Target, peptide deformylase: MAERKIVLVGTPVLRERASEVGPEMLGTPALHDLVADMVETMRKAPGVGLAAPQIGVPLRVIVLEDSDRSMSYLTEEERRARGRVVVPLTAIVNPVLRFLGKEKHTFGEGCLSVPGYSAQVARFAEVEVTGLTADGAPYSWGVSGWPARILQHEIDHLDGTLYVDRMNTRTLAALEPRED

Starting binder, a 66-residue minibinder: SEEELRKETEYIRRKAKIFLRIITGAPGYDADKFYEIKKYFKDKAKNSKNAKVRRFARILADYEPI

Co-folded model of the target and the binder:
Amino acid sequence: MAERKIVLVGTPVLRERASEVGPEMLGTPALHDLVADMVETMRKAPGVGLAAPQIGVPLRVIVLEDSDRSMSYLTEEERRARGRVVVPLTAIVNPVLRFLGKEKHTFGEGCLSVPGYSAQVARFAEVEVTGLTADGAPYSWGVSGWPARILQHEIDHLDGTLYVDRMNTRTLAALEPRED
Amino acid sequence: SEEELRKETEYIRRKAKIFLRIITGAPGYDADKFYEIKKYFKDKAKNSKNAKVRRFARILADYEPI
């Protein structure tokens, strides 16, 4: 109906380059239904981003949303340290990143498709994304901080890249209780 | 006391199992439960008198889903 199954690491679609959405799909009910399903899936997980390959759809579509609710466990100081700010619900079709400098920041990340682990990942501090809305209108957004991190994480999925490909491998940690 | 430490360890393990079920898509939980448990882990990482609990809770507290 609206929530879709999130596919796990080892599923081939997560390692393939996703296809561009063609002009004939823009503004269609099918594309809007895909975006709606992605948004519901992300919100129920919960996550702050999702790429279409994570629900088994090999198309270059991402969604992101970060709210006071989704960052409610962070203090204002922790939010400032991450550059983490509200991101209204956003869907981007055929996104392309441009990096606006060489500065990187390192924080822990997890991925809905690699459950039960986290690791430290360096991401570019500032990016510009260009692409289209679901209706085919041009979209452009220059951001820094956590929104820039979300964009890099989600667009990587469209290229078959997972955070474990970029992590500091010495920082990989299991979230499972230990028996000692 | 040793009994208090044992109970705290058991409780945090139970919370971690619920946390893992949420992030793997188990039914019956919502996002508010996830955020509640994140706050619990952050509190234990800072304030637990059990070093083992503090270390474990820190891993879970530092998990940032994207």
């Amino acid at each position: 109906m609206a929530e879709r199954k999130i596919v796990l690491v080892g599923t081939p679609v997560l390692r393939e380059r996703a296809s561009e959405v063609g002009p004939e799909m823009l503004g269609t009910p099918a594309l809007h239904d895909l975006v709606a399903d992605m948004v519901e899936t992300m919100r129920k997980a919960p996550g702050v981003g999702l790429a279409a390959p994570q629900i088994g759809v090999p198309l270059r579509v991402i969604v992101l949303e970060d709210s006071d609710r989704s960052m409610s466990y962070l203090t204002e100081e922790e939010r400032r340290a991450r550059g983490r700010v509200v991101v209204p619900l956003t869907a981007i079709v055929n996104p392309v990143l441009r990096f606006l400098g060489k500065e990187k920041h390192t924080f822990g990340e997890g991925c809905l498709s690699v459950p039960g682990y986290s690791a430290q990942v360096a991401r570019f501090a500032e990016v510009e994304v260009t692409g289209l809305t679901a209706d085919g209108a041009p979209y452009s957004w220059g951001v820094s901080g956590w929104p820039a991190r979300i964009l890099q994480h989600e667009i990587d999925h469209l290229d078959g890249t997972l955070y474990v490909d970029r992590m500091n491998t010495r920082t990989l940690a299991a979230l499972e209780p230990r028996e000692d | 006391s040793e009994e208090e430490l044992r109970k705290e360890t058991e409780y945090i393990r139970r919370k971690a199992k619920i946390f893992l079920r949420i992030i793997t898509g188990a039914p019956g939980y919502d996002a508010d439960k996830f955020y509640e448990i994140k706050k619990y882990f952050k509190d234990k990482a800072k304030n637990s008198k059990n070093a083992k609990v503090r270390r474990f809770a820190r891993i879970l507290a530092d998990y940032e889903p994207i």

The binder has three helices and a C-terminal tail. Helices 1 and 3 meet the target segment around Leu175 and Pro177, while helix 2 lies across target Pro46, Arg69 and Tyr73. The tail forms backbone hydrogen bonds with target Gly110 and ends against target Ile150 and His153. All structures and binding effects described here are computed, and none of the binders has been made or assayed.

## Mutant 1: K38I and P65Q

Together, K38I and P65Q leave predicted binding about the same as in the starting design, which serves as the template. In helix 2, Ile38 rests on target Tyr73 as the lysine does. In the tail, Pro65 only grazes the target, whereas Gln65 hydrogen-bonds to the backbone of target Pro46 and contacts target Leu112. Binder Glu64 loses its hydrogen bond to target Tyr73, which may offset the gains.

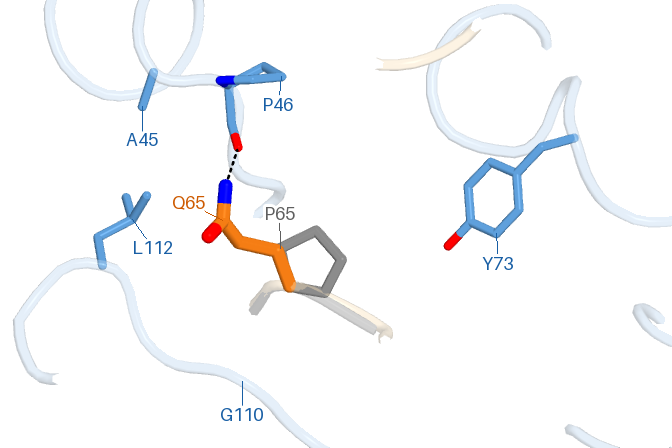
P65Q near target Pro46 and Leu112, with the old side chain in gray, the new one in orange and target residues in blue. Here and below, any dashes link polar atoms that lie close in one sampled model; a bond that most other predictions lack is treated as absent in the text.

## Mutant 2: Y35Q and D62P

The mutant carrying Y35Q and D62P is predicted to bind far more weakly. Binder Tyr35 spans target Pro46, Arg69, Ser70 and Tyr73, and glutamine trades most of that packing for hydrogen bonds. Binder position 62 has little target contact either way, but proline may distort the end of helix 3. Either substitution could account for the loss.

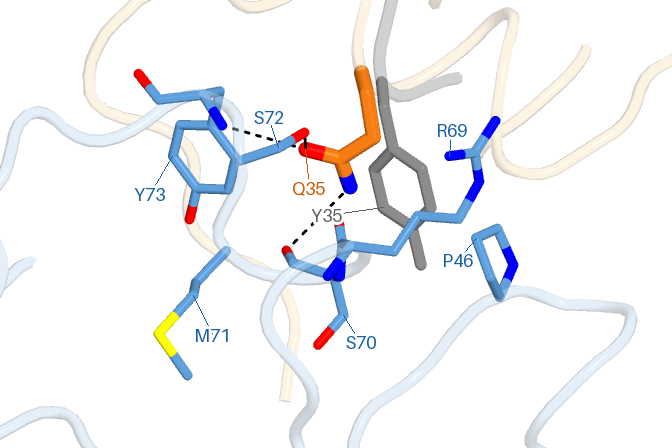
Y35Q beside target Pro46, Arg69, Ser70, Ser72 and Tyr73.

## Mutant 3: P65H

P65H makes no appreciable difference to predicted binding. Unlike the proline, His65 hydrogen-bonds to the backbone of target Pro46 and fits against target Gly110, Cys111 and Leu112. The contacts do not explain why this brings no benefit, and the template keeps Pro65.

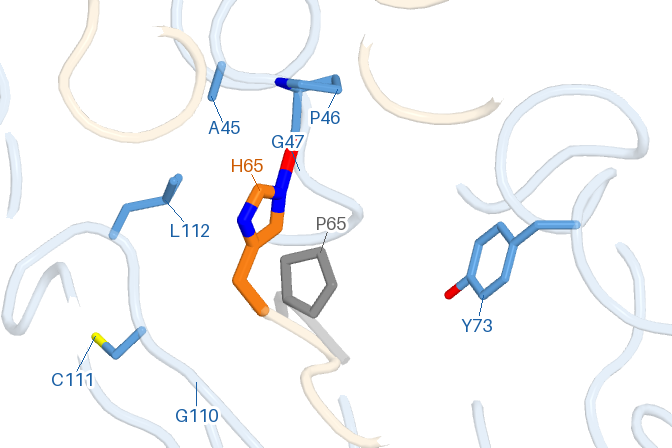
P65H among target Pro46, Gly110, Cys111 and Leu112.

## Mutant 4: D32E and F34V

With D32E and F34V in helix 2, the binder is expected to bind more weakly. Glu32 preserves the salt bridge to target Arg69, and Val34 still touches target Pro46. Valine offers less surface than phenylalanine and suits a helix less well, a plausible cause, although the two substitutions are not separated.

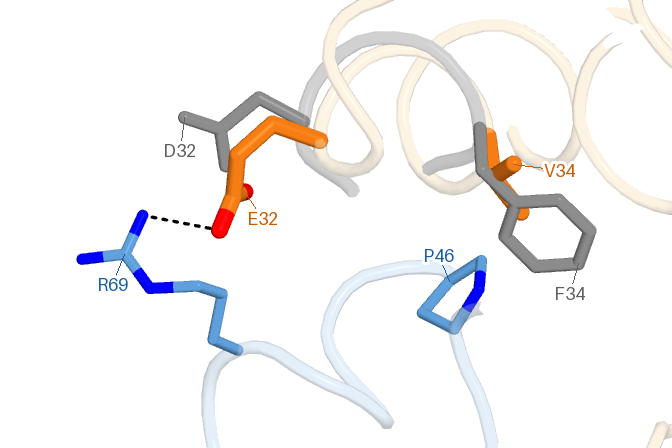
D32E and F34V with target Pro46 and Arg69.

## Mutant 5: F56W

The F56W mutant is predicted to bind more tightly and becomes the template. In helix 3, Phe56 lies against target Glu176 and Pro177, while Trp56 covers target Pro177 and Arg178. Nearby, binder Ile59 now reaches target Leu175, and binder Lys52 pairs with target Glu179. The larger indole ring probably gives this target segment a broader surface to rest on.

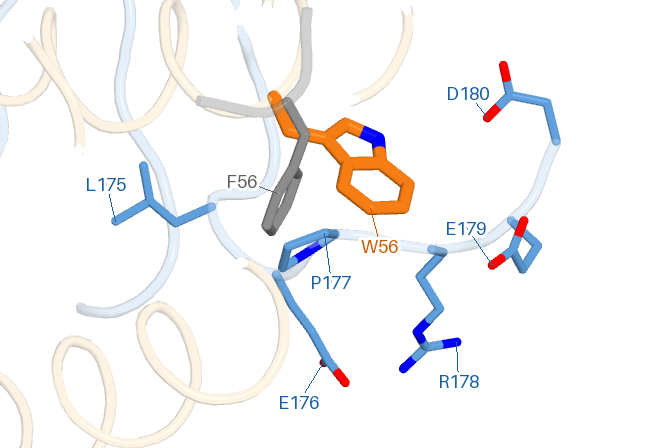
F56W along the target segment from Leu175 to Asp180.

## Mutant 6: R13L and W56Q

Combining R13L with W56Q gives a binder modelled to bind more weakly than the new template. Leu13, in helix 1, retains the arginine's contact with target Pro177. Gln56 also touches that proline and hydrogen-bonds to the backbone of target Leu175, but gives up target Arg178. Given mutant 5, loss of the aromatic ring seems the likelier cause.

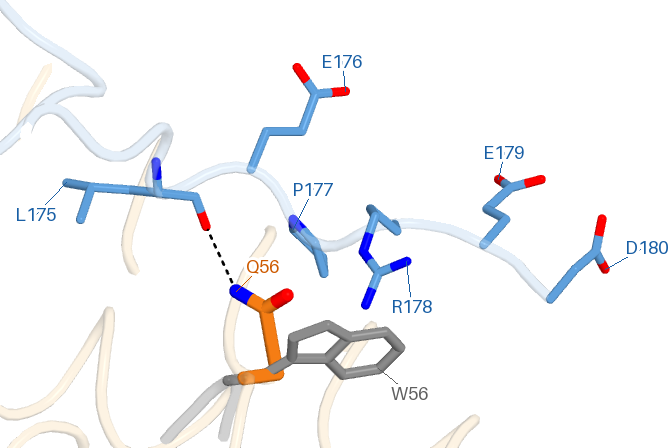
W56Q beside target Leu175, Pro177 and Arg178.

## Mutant 7: Y63D

Y63D weakens predicted binding. In the tail, Tyr63 contacts target Gly110, Ser118 and Leu175, and aspartate keeps only the latter two. A short, charged side chain is probably a poor replacement for a ring next to a nonpolar leucine.

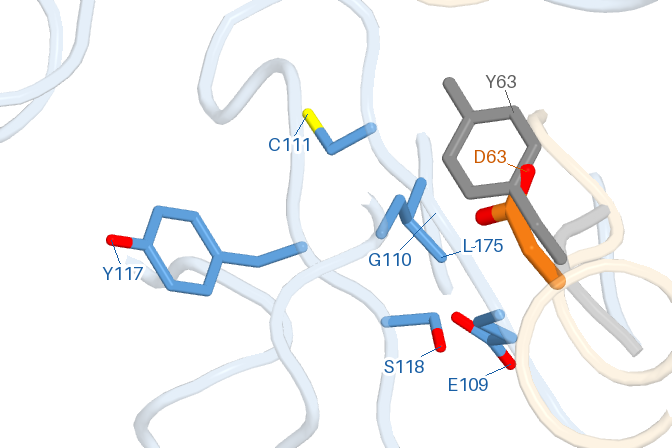
Y63D near target Gly110, Ser118 and Leu175.

## Mutant 8: A31F

With A31F alone, the binder is predicted to bind far more weakly. Ala31, in helix 2, sits against target Pro46, but Phe31 lies on target Arg69 instead. Binder Tyr35 also leaves target Pro46, and binder Thr24 leaves target Pro115. The ring appears too large for the space and may shift the binder on the target.

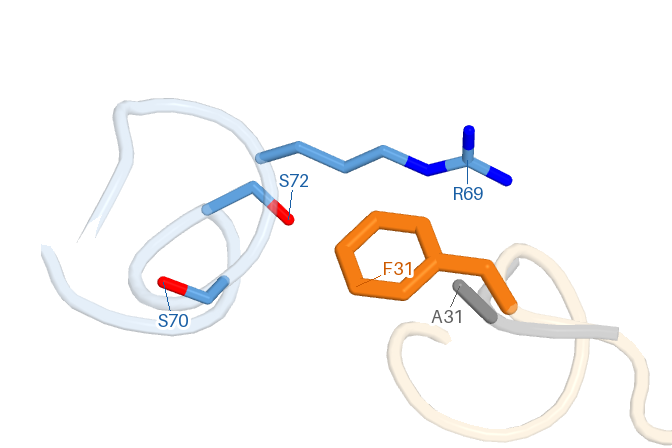
A31F near target Arg69, Ser70 and Ser72, with the old binder superimposed on the new pose.

## Mutant 9: F19E and L60V

F19E and L60V together cause a large drop in predicted binding. Leu60, in helix 3, packs against target Leu175, which the shorter valine scarcely reaches. Phe19, in helix 1, brushes the same residue, whereas Glu19 makes no lasting target contact. Both substitutions remove nonpolar surface here, and the new charge may also disturb the binder's own fold.

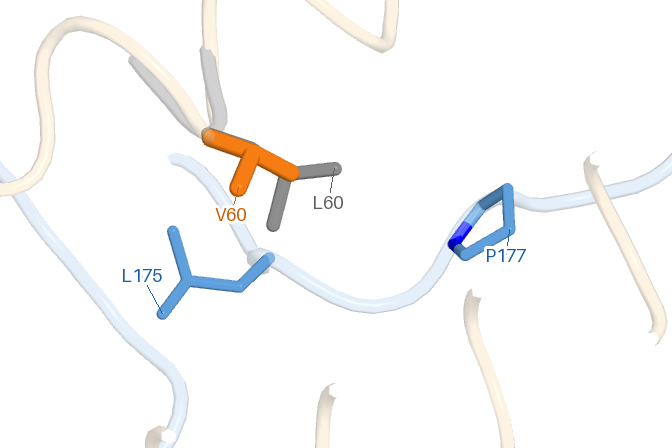
L60V beside target Leu175 and Pro177.

## Mutant 10: K38L and K42R

Predicted binding is essentially unchanged by K38L and K42R, and neither is retained. Both helix 2 positions stay on target Tyr73, and Arg42 maintains the salt bridge to target Glu78, although it approaches the like charge of target Arg82. The new side chains seem to do much the same work as the lysines.

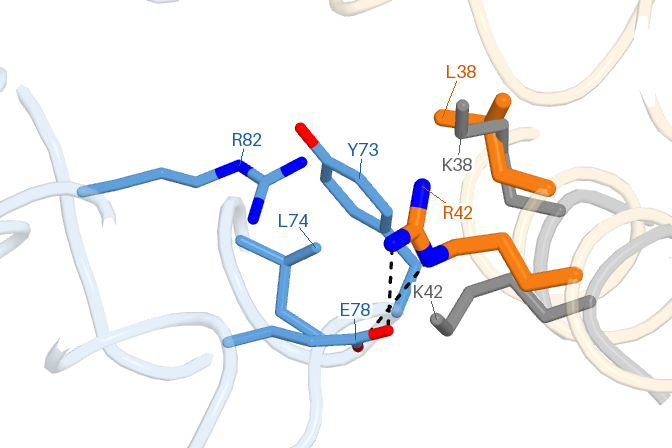
K38L and K42R with target Tyr73, Leu74, Glu78 and Arg82.

## Mutant 11: T24L and Y35L

The T24L and Y35L mutant is expected to bind more weakly. Leu24, in helix 1, contacts target Pro115 as the threonine does. Leu35 keeps target Arg69, Ser70 and Tyr73 but loses target Pro46. Like mutant 2, this suggests that binder position 35 favors a broad ring, though both comparisons include a second substitution.

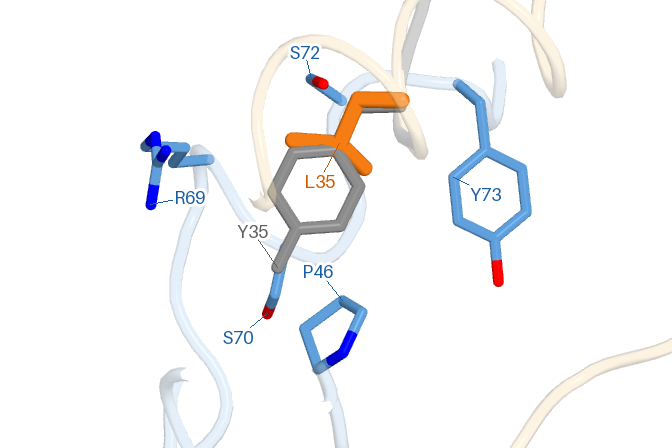
Y35L among target Pro46, Arg69, Ser70 and Tyr73.

## Mutant 12: R13L and T24E

With R13L and T24E, the binder is predicted to bind more tightly, and both substitutions join Trp56 in the template. Leu13 keeps target Pro177 and adds target Glu179. Glu24 has less contact with target Pro115 than the threonine, but binder Ile23 now settles on that proline. Better nonpolar packing along helix 1 may explain the gain, which cannot be assigned to either substitution alone. The result also supports W56Q as the source of the loss in mutant 6.

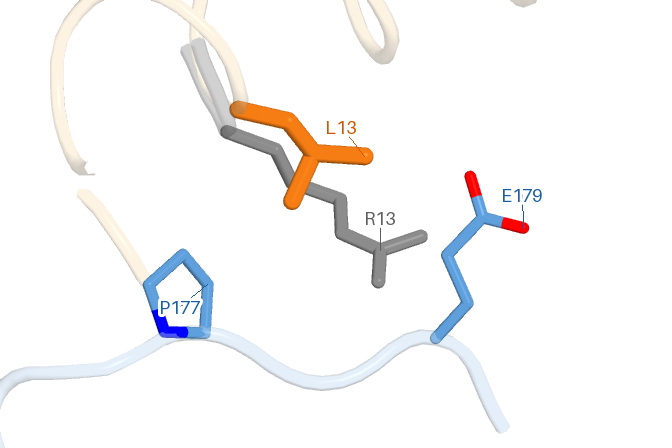
R13L beside target Pro177 and Glu179.

## Mutant 13: I66V

I66V is neutral for predicted binding, so isoleucine stays. At the binder's C terminus, valine loses target Trp146 but still meets target Glu109, Arg149, Ile150 and His153. Its backbone remains bonded to target Gly110 and exchanges target Val48 for Gly49. The smaller side chain apparently preserves enough of the fit.

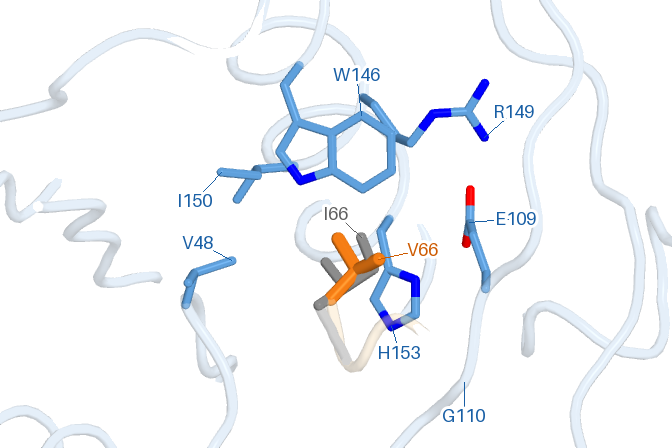
I66V among target Gly110, Trp146, Arg149, Ile150 and His153.

## Mutant 14: A31V and I37L

A31V and I37L, both in helix 2, yield a mutant predicted to bind more tightly, which becomes the template. Ala31 only skims target Pro46 in the preceding template, whereas Val31 packs against it. Valine may fill a gap that cannot accommodate phenylalanine. Binder position 37 has no persistent target contact before or after, but leucine could contribute through the fold.

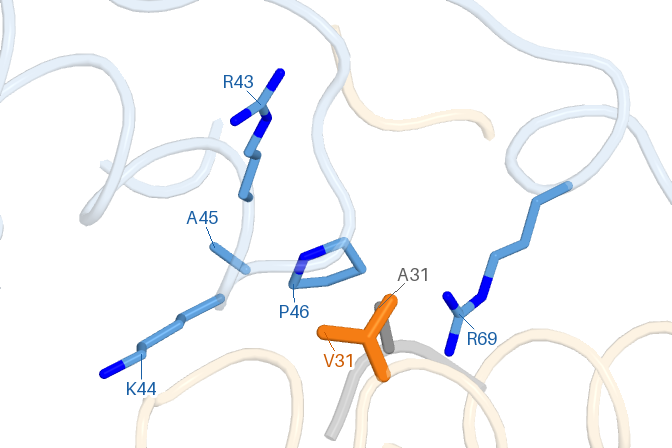
A31V near target Arg43, Pro46 and Arg69.

## Mutant 15: K42R and E64R

Introducing K42R and E64R gives a binder predicted to bind far more weakly. Arg42 keeps the salt bridge to target Glu78 and is tolerated in mutant 10, which points to the tail substitution. Binder Glu64 pairs with target Arg82 and contacts target Trp146. Arg64 loses both and lies close to target Arg84, so charge repulsion probably adds to the cost.

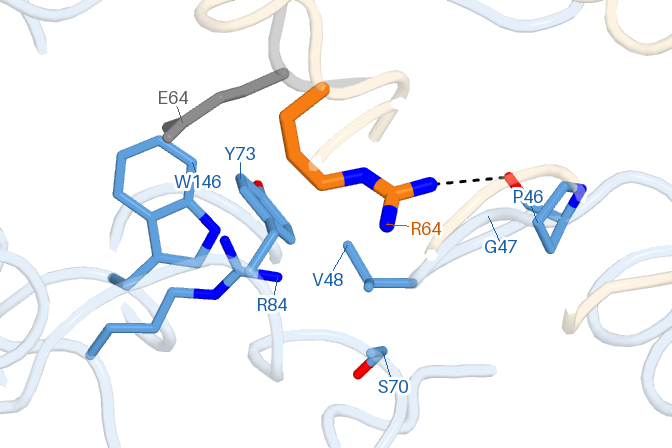
E64R with target Pro46, Val48, Arg84 and Trp146.

## Mutant 16: L5D and E24S

L5D and E24S, both in helix 1, leave computed binding about level with the template and are not carried forward. Binder position 5 makes no sustained target contact with either side chain, and Ser24, like the glutamate, only brushes target Pro115. This suggests that a negative charge at binder position 24 is dispensable.

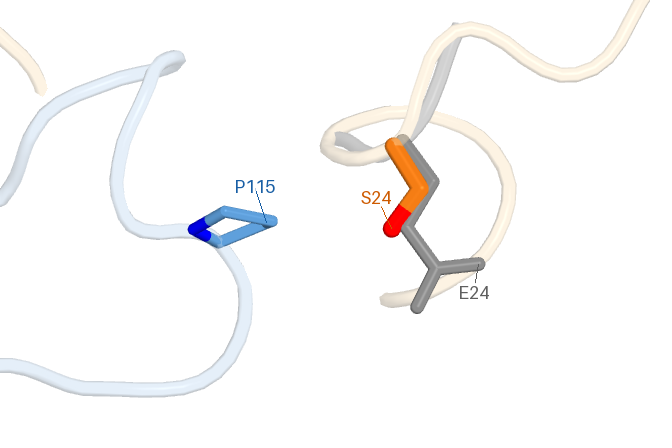
E24S beside target Pro115.

## Final design and target preferences

The best design is mutant 14, which carries R13L, T24E, A31V, I37L and F56W. It is predicted to bind far more tightly than the starting design, and its interface is modelled with confidence.

Final sequence: SEEELRKETEYILRKAKIFLRIIEGAPGYDVDKFYELKKYFKDKAKNSKNAKVRRWARILADYEPI

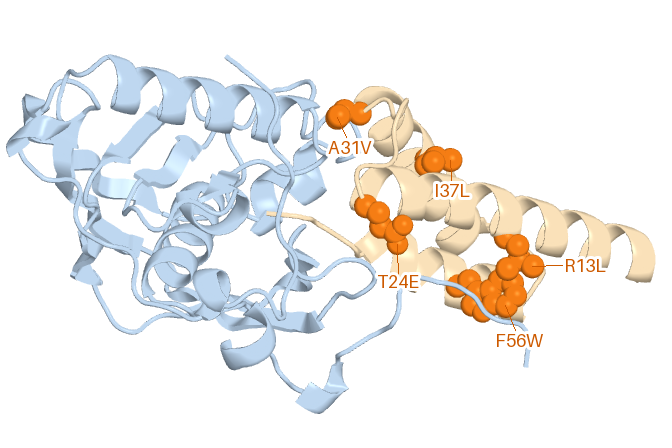
The final complex, with the target in pale blue, the binder in pale orange and side chains that differ from the start as orange spheres.

The predictions favor a broad nonpolar surface against the target segment from Leu175 to Glu179. Tryptophan at binder position 56 is the best-supported choice, accompanied by binder Leu13, Leu20, Leu60 and Tyr63. On helix 2, they favor a modest nonpolar side chain such as Val31 against target Pro46 and, on evidence from paired substitutions only, aromatic rings at positions 34 and 35. In the tail, they favor an acidic residue at position 64 near target Arg82 and Arg84, and isoleucine or valine at position 66, with the backbone bonded to target Gly110.

The changes to avoid in the binder are a bulky ring at position 31, aspartate at 63 and, most likely, a positive charge at 64 or glutamine at 56. Glutamate at 19, valine at 60 and proline at 62 are also suspect, though none is examined alone. Added hydrogen bonds bring no predicted gain at position 65, and do not rescue the mutants that lose a ring at 35 or 56.